User: The target is a YgjP-like metallopeptidase domain-containing protein from Butyrivibrio.

Target sequence: MKKNSEAAVTKYINYSDRSGHHSLPVSVIRSKRKTGSVIVNADGSAELRIPLRTSDSTINDMLEGRARWIVEKHKEMKVKEEALKKHMPELTDTQRALLEKRYKKNASEYFPLRVQHFEKIMGVHHKKIAIRDQKTRWGSCSTSGTLSFNWRLIMAPPEVLDYVVVHELAHFTHMDHSKAFWSTVESVMPDYEKHRKWLNDHGQELRI

Starting minibinder: SEEEEEEEEVKKFYSEAKELAIVGDKKKLEELKEKVKKLKKKVSSESKNYTRLEHLEFQLKILQEEIEEE

Co-folded model of the target and the binder:
């Protein structure tokens, strides 16, 4: 259990813009970790996660040093959240579960077809395909040859889904994201940067 | 333009497909499959809209199979 996670303390970043003066709360969370990090969640809330023995002076320095970035990211997330609420109807829990089930089934049938298509072009072979619900990534390629894909990609434009397939297949020849890796991706999909940008800009919209 | 009209119609089809994935209305599913097929015949095979219509056809096929198994 989180005995190493002490009571959260709230600090504030004060800033001004055209709409006035603002005070942005930042939750300071202590835990077992070696370094501090700042997180701005999808709802715009900000967290500073720090080692257990971080001084108040260090906390203030970290907040001051990152204040502009935190505020900019907070505003960005609020704009995205508002836009999503305008264009997404509320689903009941039962409706959401059924849609998720059906999208996972669709993904389990669709990804093998796209993998088969591109692996033939790329001259590689996978061992297994797994459909995942990971919050932190769209796909992965294990050293054993298992390709994993986030089912939420079925809601993306199909060319973006294809980019993720090509990306993971390229890992059969390049495990890191070197220049050679990106050259391999580009040789198969010359416009891959457009799809990569789409995921960066719109990936959080792939939810129900 | 004609391409913009196609893109808006494709967006409508994706919305209809999402609704059908919740409701499972067989008759409306067949109607949407026909609309997608009909538009696909009019769209250039090199267009992103053609690729999206093929993706929609696949989604609707799998949905139909799942509904019939229930």
């Amino acid at each position: 259990m989180k005995k190493n996670s002490e009571a959260a303390v709230t600090k504030y970043i004060n800033y001004s813009d055209r709409s006035g003066h603002h005070s942005l709360p930042v939750s300071v969370i202590r835990s077992k970790r070696k370094t501090g990090s700042v997180i701005v969640n999808a709802d715009g809330s900000a967290e500073l996660r720090i080692p257990l023995r971080t001084s108040d002076s260090t906390i203030n320095d970290m907040l001051e040093g990152r204040a502009r970035w935190i505020v900019e990211k907070h505003k960005e997330m609020k704009v995205k959240e508002e836009a999503l609420k305008k264009h997404m109807p509320e689903l009941t829990d039962t409706q959401r579960a059924l849609l998720e089930k059906r999208y996972k089934k669709n993904a389990s049938e669709y990804f093998p077809l796209r993998v088969q298509h591109f692996e033939k072009i790329m001259g590689v072979h996978h061992k297994k395909i797994a459909i995942r619900d990971q919050k932190t990534r769209w796909g992965s390629c294990s050293t054993s040859g298992t390709l994993s894909f986030n089912w939420r990609l079925i809601m993306a434009p199909p060319e973006v889904l294809d980019y993720v397939v090509v990306h993971e297949l390229a890992h059969f020849t390049h495990m890191d994201h070197s220049k050679a890796f990106w050259s391999t991706v580009e040789s198969v999909m010359p416009d891959y940067e457009k799809h990569r940008k789409w995921l960066n800009d719109h990936g959080q919209e792939l939810r129900i | 333009s004609e391409e913009e009209e196609e893109e808006e119609e494709v967006k409508k089809f994706y919305s209809e497909a999402k609704e059908l994935a919740i409701v499972g209305d067989k008759k409306k599913l067949e109607e949407l499959k026909e609309k997608v097929k009909k538009l696909k015949k009019k769209v250039s095979s090199e267009s992103k809209n053609y690729t999206r219509l093929e993706h929609l056809e696949f989604q609707l096929k799998i949905l139909q199979e799942e509904i019939e198994e229930e």

Advisor: All structures and binding outcomes here are computational predictions, not experimental measurements.

User: The first round changes the binder with Ile62→Lys + Leu63→Thr. What happens?

Advisor: The pair is expected to hurt badly. Ile62 lies against the target's Lys105, Asn106 and Glu109; lysine forms a salt bridge with Glu109 but leaves Lys105. Thr63 loses leucine's contact with target Arg102. Lost nonpolar contact may outweigh the new charge pairing, though neither swap can be blamed alone. The starting sequence remains the working design.

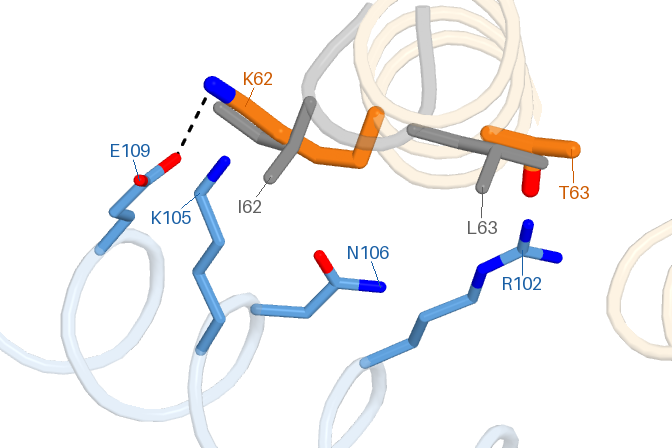
Ile62→Lys + Leu63→Thr near Arg102, Lys105, Asn106 and Glu109, with old side chains gray, new ones orange and target residues blue. These views use one predicted model apiece and draw its polar contacts as dashes; only those that persist from model to model count as bonds in the text.

User: What about His55→Tyr, in the binder's third helix?

Advisor: It is expected to make little difference. Histidine sits against the target's Tyr110 and Pro158. Tyrosine keeps both and reaches target Ile154, hydrogen bonding to its backbone. Either ring seems to fit, but the added contacts bring no clear gain, so His55 stays.

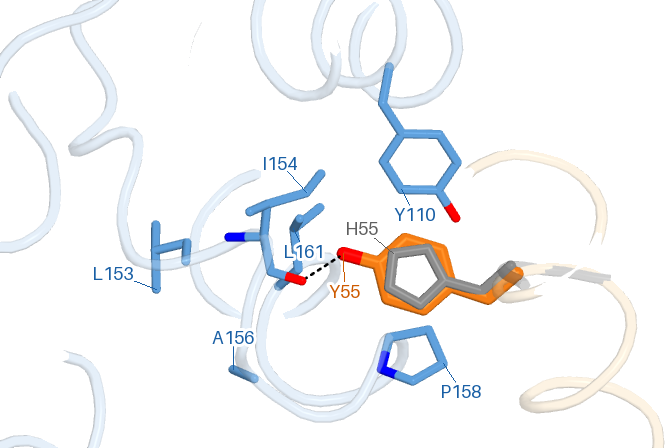
His55→Tyr beside the target's Tyr110, Ile154 and Pro158.

User: And Phe58→Ile, further along that helix?

Advisor: This swap is expected to hurt. The phenylalanine spans the target's Asn106, Glu109, Tyr110 and Leu113, while isoleucine reaches only Tyr110 and Leu113. The binder shifts, trading several contacts elsewhere. A smaller, branched side chain probably cannot cover this patch as the flat ring does, and Phe58 is kept.

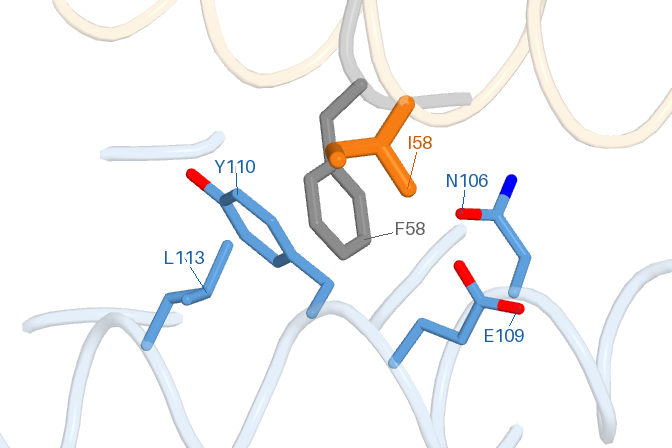
Phe58→Ile with the target's Asn106, Glu109, Tyr110 and Leu113.

User: How does Ile22→Gly fare, in the first helix?

Advisor: It is expected to hurt. Ile22 nestles against the target's Leu91, Gln95 and Leu99, whereas glycine makes no lasting contact. The binder moves, and its Ala21 loses a backbone hydrogen bond to target Arg102. Isoleucine likely serves as a hydrophobic anchor, and it stays.

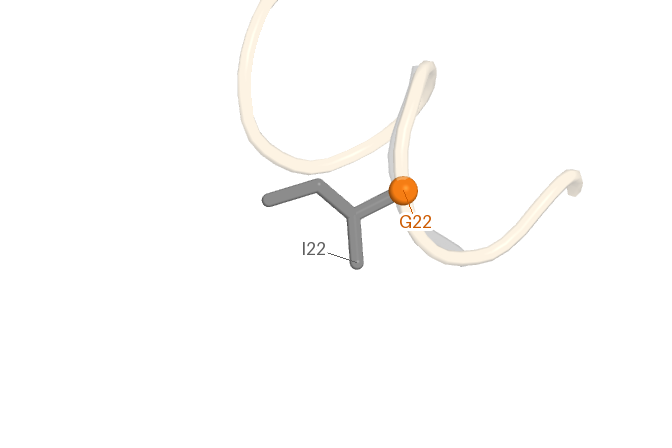
Ile22→Gly with the old binder overlaid on the new pose, and no target residue close enough to draw.

User: What does Phe58→Asp do?

Advisor: Aspartate is expected to hurt, so it is dropped. Of the ring's target partners, only Tyr110 remains. A short, charged group is probably a poor match for Leu113, and it may also be repelled by the target's Glu109.

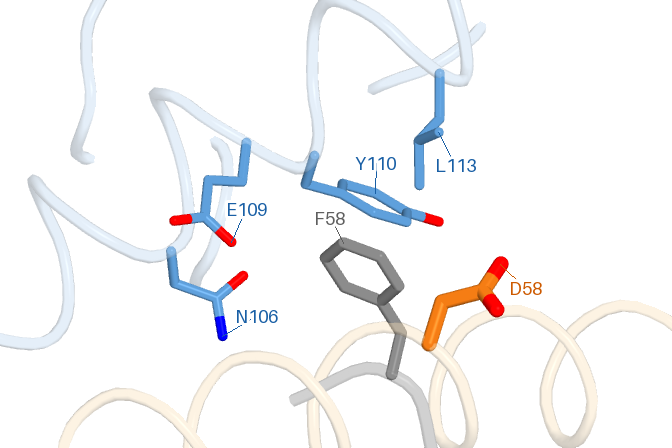
Phe58→Asp among the target's Asn106, Glu109, Tyr110 and Leu113.

User: And Lys11→Glu, in the first helix?

Advisor: The charge reversal is expected to hurt. Neither side chain touches the target consistently, so the contacts offer no explanation. The working design keeps Lys11.

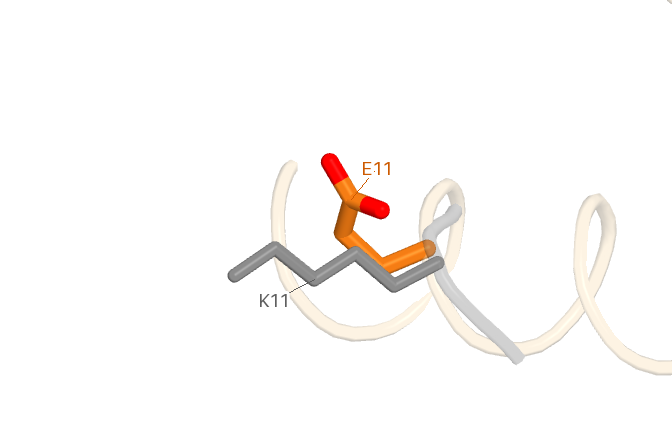
Lys11→Glu, with no target residue near enough to show.

User: What comes of Ala21→Met?

Advisor: Methionine is expected to help. Alanine offers only its backbone hydrogen bond to target Arg102. Methionine preserves that and extends to the target's Leu99 and Tyr103, although binder Ile22 slips off target Leu91. The long, flexible side chain plausibly fills hydrophobic space that alanine leaves empty. Met21 joins the working design.

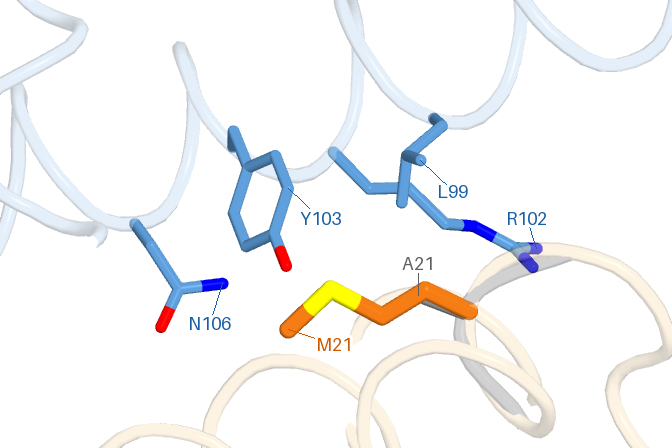
Ala21→Met next to the target's Leu99, Arg102, Tyr103 and Asn106.

User: On that background, what about His55→Gln + Phe58→Asp?

Advisor: Together they are expected to hurt severely. In the working design, His55 meets the target's Tyr110 and Pro158, and Phe58 covers Glu109, Tyr110 and Leu113. The variant cannot be placed reliably on the target, so its contacts are unknown. Removing both rings may strip the center of the interface, but the glutamine's share is unclear. Neither swap is kept.

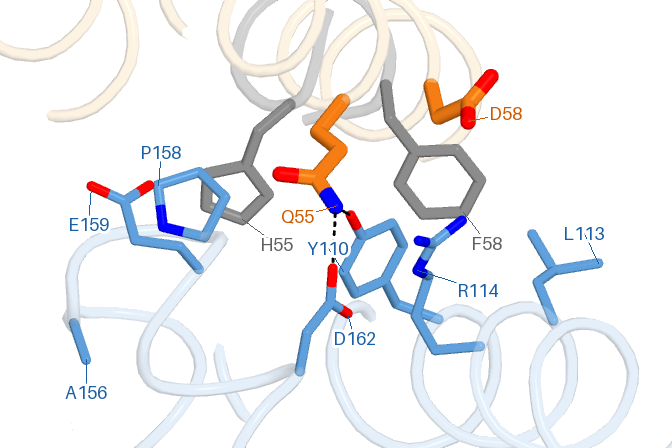
His55→Gln + Phe58→Asp with target residues including Tyr110, Leu113 and Pro158.

User: How about Arg52→Ile, in the third helix?

Advisor: This one is expected to hurt a great deal. Arginine leans on the target's Pro158 and forms a salt bridge with Glu159. Isoleucine retains only the proline contact, which suggests that the charge pair matters greatly. Arg52 stays.

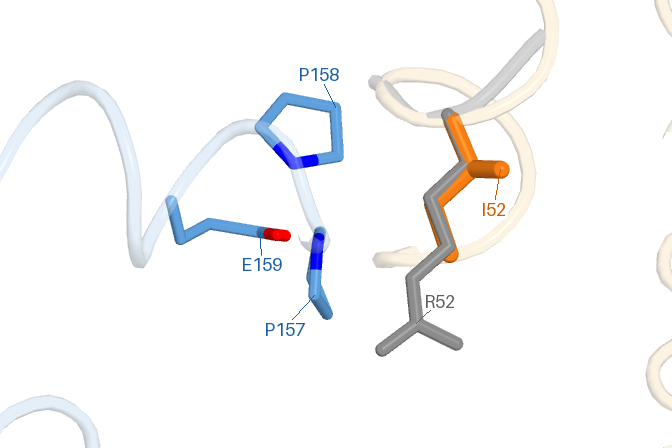
Arg52→Ile by the target's Pro157, Pro158 and Glu159.

User: And Glu70→Ala, at the binder's C-terminus?

Advisor: Essentially no change is expected. Glutamate's salt bridge to target Arg102 disappears, and alanine puts nothing in its place. A bridge from a chain end may be too mobile to count for much, especially with binder Glu66 pairing with the same arginine. The working design is unchanged.

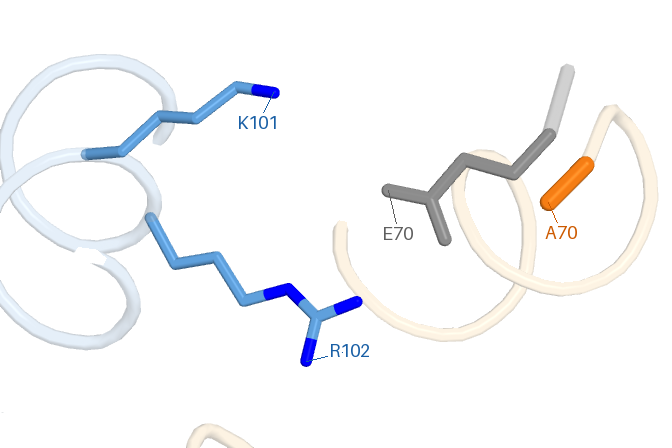
Glu70→Ala near the target's Lys101 and Arg102.

User: What happens with Tyr14→Gly?

Advisor: The swap is expected to hurt and is set aside. Tyr14 only grazes the target's Pro158, and glycine has no stable contact. That small loss hardly explains the result; glycine may instead loosen the binder's first helix.

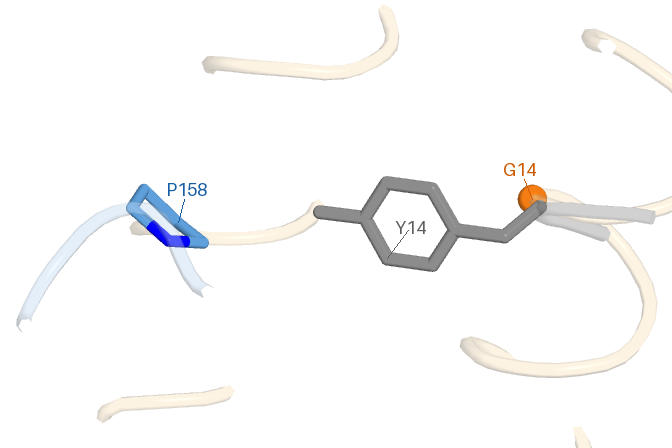
Tyr14→Gly with the target's Pro158.

User: What about Lys18→Arg + Ile62→Leu?

Advisor: This pair is expected to help, and both swaps enter the working design. Arg18 rests against target Leu99, as lysine does. Leu62 keeps isoleucine's contacts with the target's Asn106 and Glu109, but not Lys105. Elsewhere, binder Ile22 regains target Leu91, while binder Glu70 loses its salt bridge. Leucine's greater preference for helices could contribute, but the contacts give no clear reason, and the credit cannot be divided.

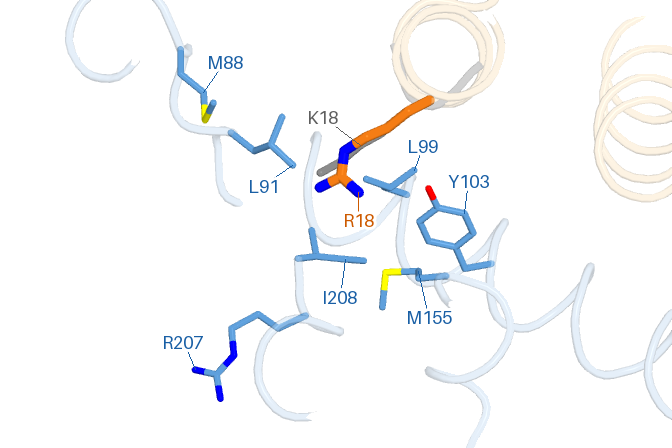
Lys18→Arg amid the target's Leu91, Leu99, Tyr103 and Met155.

User: And Thr51→Leu, in the third helix?

Advisor: Leucine is expected to help. Threonine touches only the target's Pro158, whereas leucine also lies along Glu159. The larger nonpolar side chain probably covers more of the proline ring and the glutamate's carbon chain, and it suits a helix better. Leu51 is carried forward.

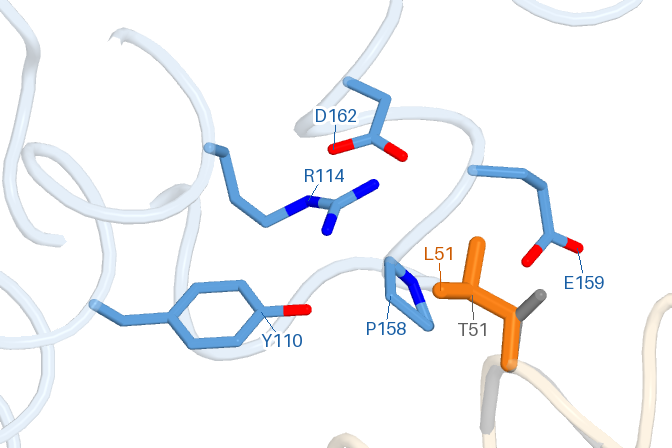
Thr51→Leu with the target's Pro158, Glu159 and Asp162.

User: What do Glu30→Lys + Glu34→Lys do?

Advisor: They are expected to leave binding about where it is. Both sit in the binder's second helix, with no persistent target contact before or after, which may be why reversing their charges matters so little. The glutamates remain.

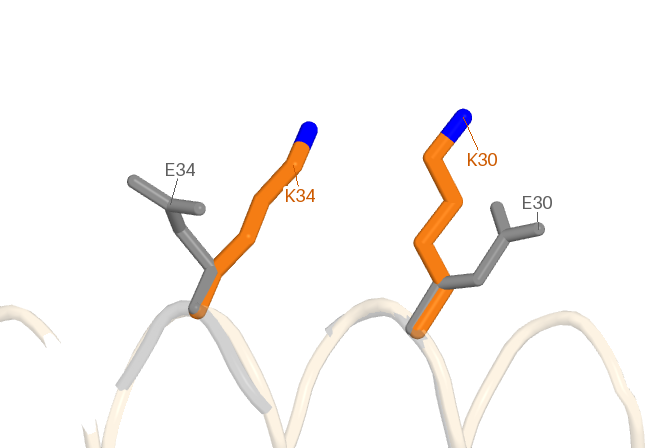
Glu30→Lys + Glu34→Lys, with no target residue close enough to appear.

User: How does Glu66→Met fare?

Advisor: Its expected effect is neutral. Glutamate lies against target Arg102 and forms a salt bridge with it. Methionine gives up the bridge but touches both Arg102 and target Lys105, while binder Glu70 resumes pairing with Arg102. Those gains may offset the loss. The working design retains Glu66.

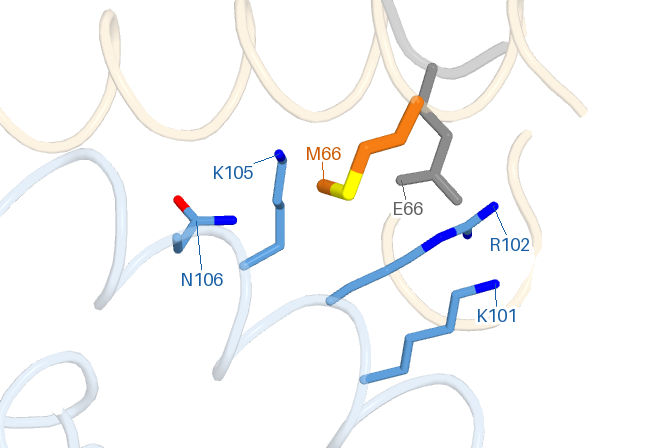
Glu66→Met alongside the target's Arg102 and Lys105.

User: And His55→Phe + Phe58→Ser?

Advisor: The combination is expected to hurt and is not adopted. Phe55 keeps histidine's current target partners, Tyr110, Ile154 and Pro158. Ser58 holds on to target Tyr110 but loses Glu109 and Leu113, and binder Arg18 leaves target Leu99. Earlier swaps at 58 make the serine the likelier cause, though this round does not isolate it.

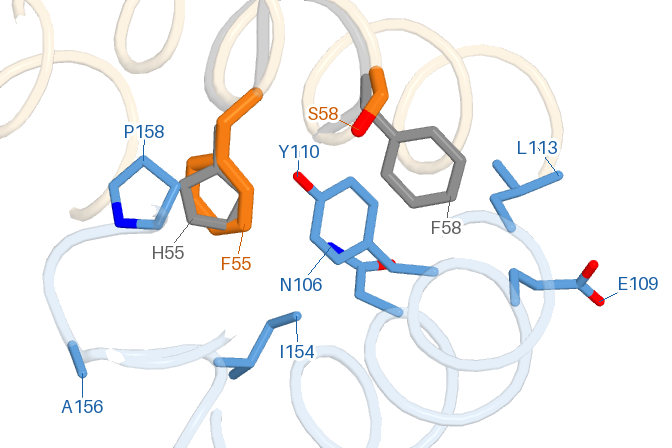
His55→Phe + Phe58→Ser with the target's Glu109, Tyr110, Leu113, Ile154 and Pro158.

User: Which design comes out best overall?

Advisor: It is the working design carrying Lys18→Arg + Ala21→Met + Thr51→Leu + Ile62→Leu. It is predicted to bind far better than the start, with a confidently modelled interface.

Final sequence: SEEEEEEEEVKKFYSEARELMIVGDKKKLEELKEKVKKLKKKVSSESKNYLRLEHLEFQLKLLQEEIEEE

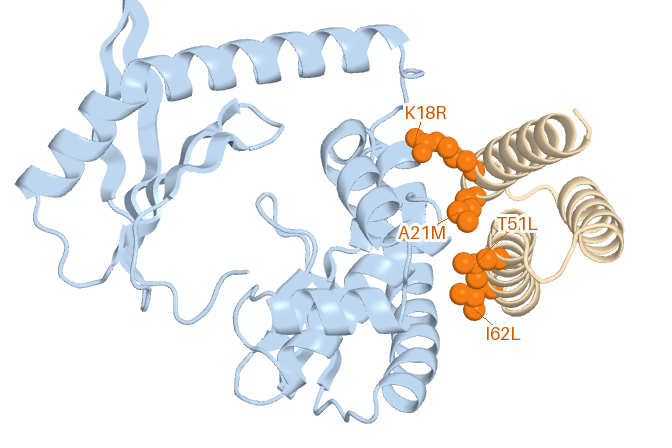
The final complex, with the target pale blue, the binder pale orange and side chains that differ from the start as orange spheres.

User: What does this target want from a binder?

Advisor: The predictions favor nonpolar coverage from the first and third helices, together with a well-placed positive charge. In the first helix, that means methionine at 21 reaching the target's Leu99 and Tyr103, and a hydrophobic side chain such as isoleucine at 22 against Leu91 and Leu99.

In the third helix, they favor leucine at 51 over the target's Pro158 and arginine at 52 paired with Glu159. Position 55 accepts histidine or tyrosine against the target's Tyr110 and Pro158, while 58 prefers phenylalanine across Glu109, Tyr110 and Leu113. Leucines at 62 and 63 and arginine at 18 also belong to the best design, though they are only ever varied in pairs.

The predictions argue against a smaller or polar residue at 58, losing the arginine at 52, glycine at 14 or 22, glutamate at 11, and lysine at 62 combined with threonine at 63. Binder positions 30, 34, 66 and 70 tolerate the swaps tried. Salt bridges are best judged one by one: either of those to target Arg102 appears dispensable on its own, while the one to Glu159 appears well worth keeping.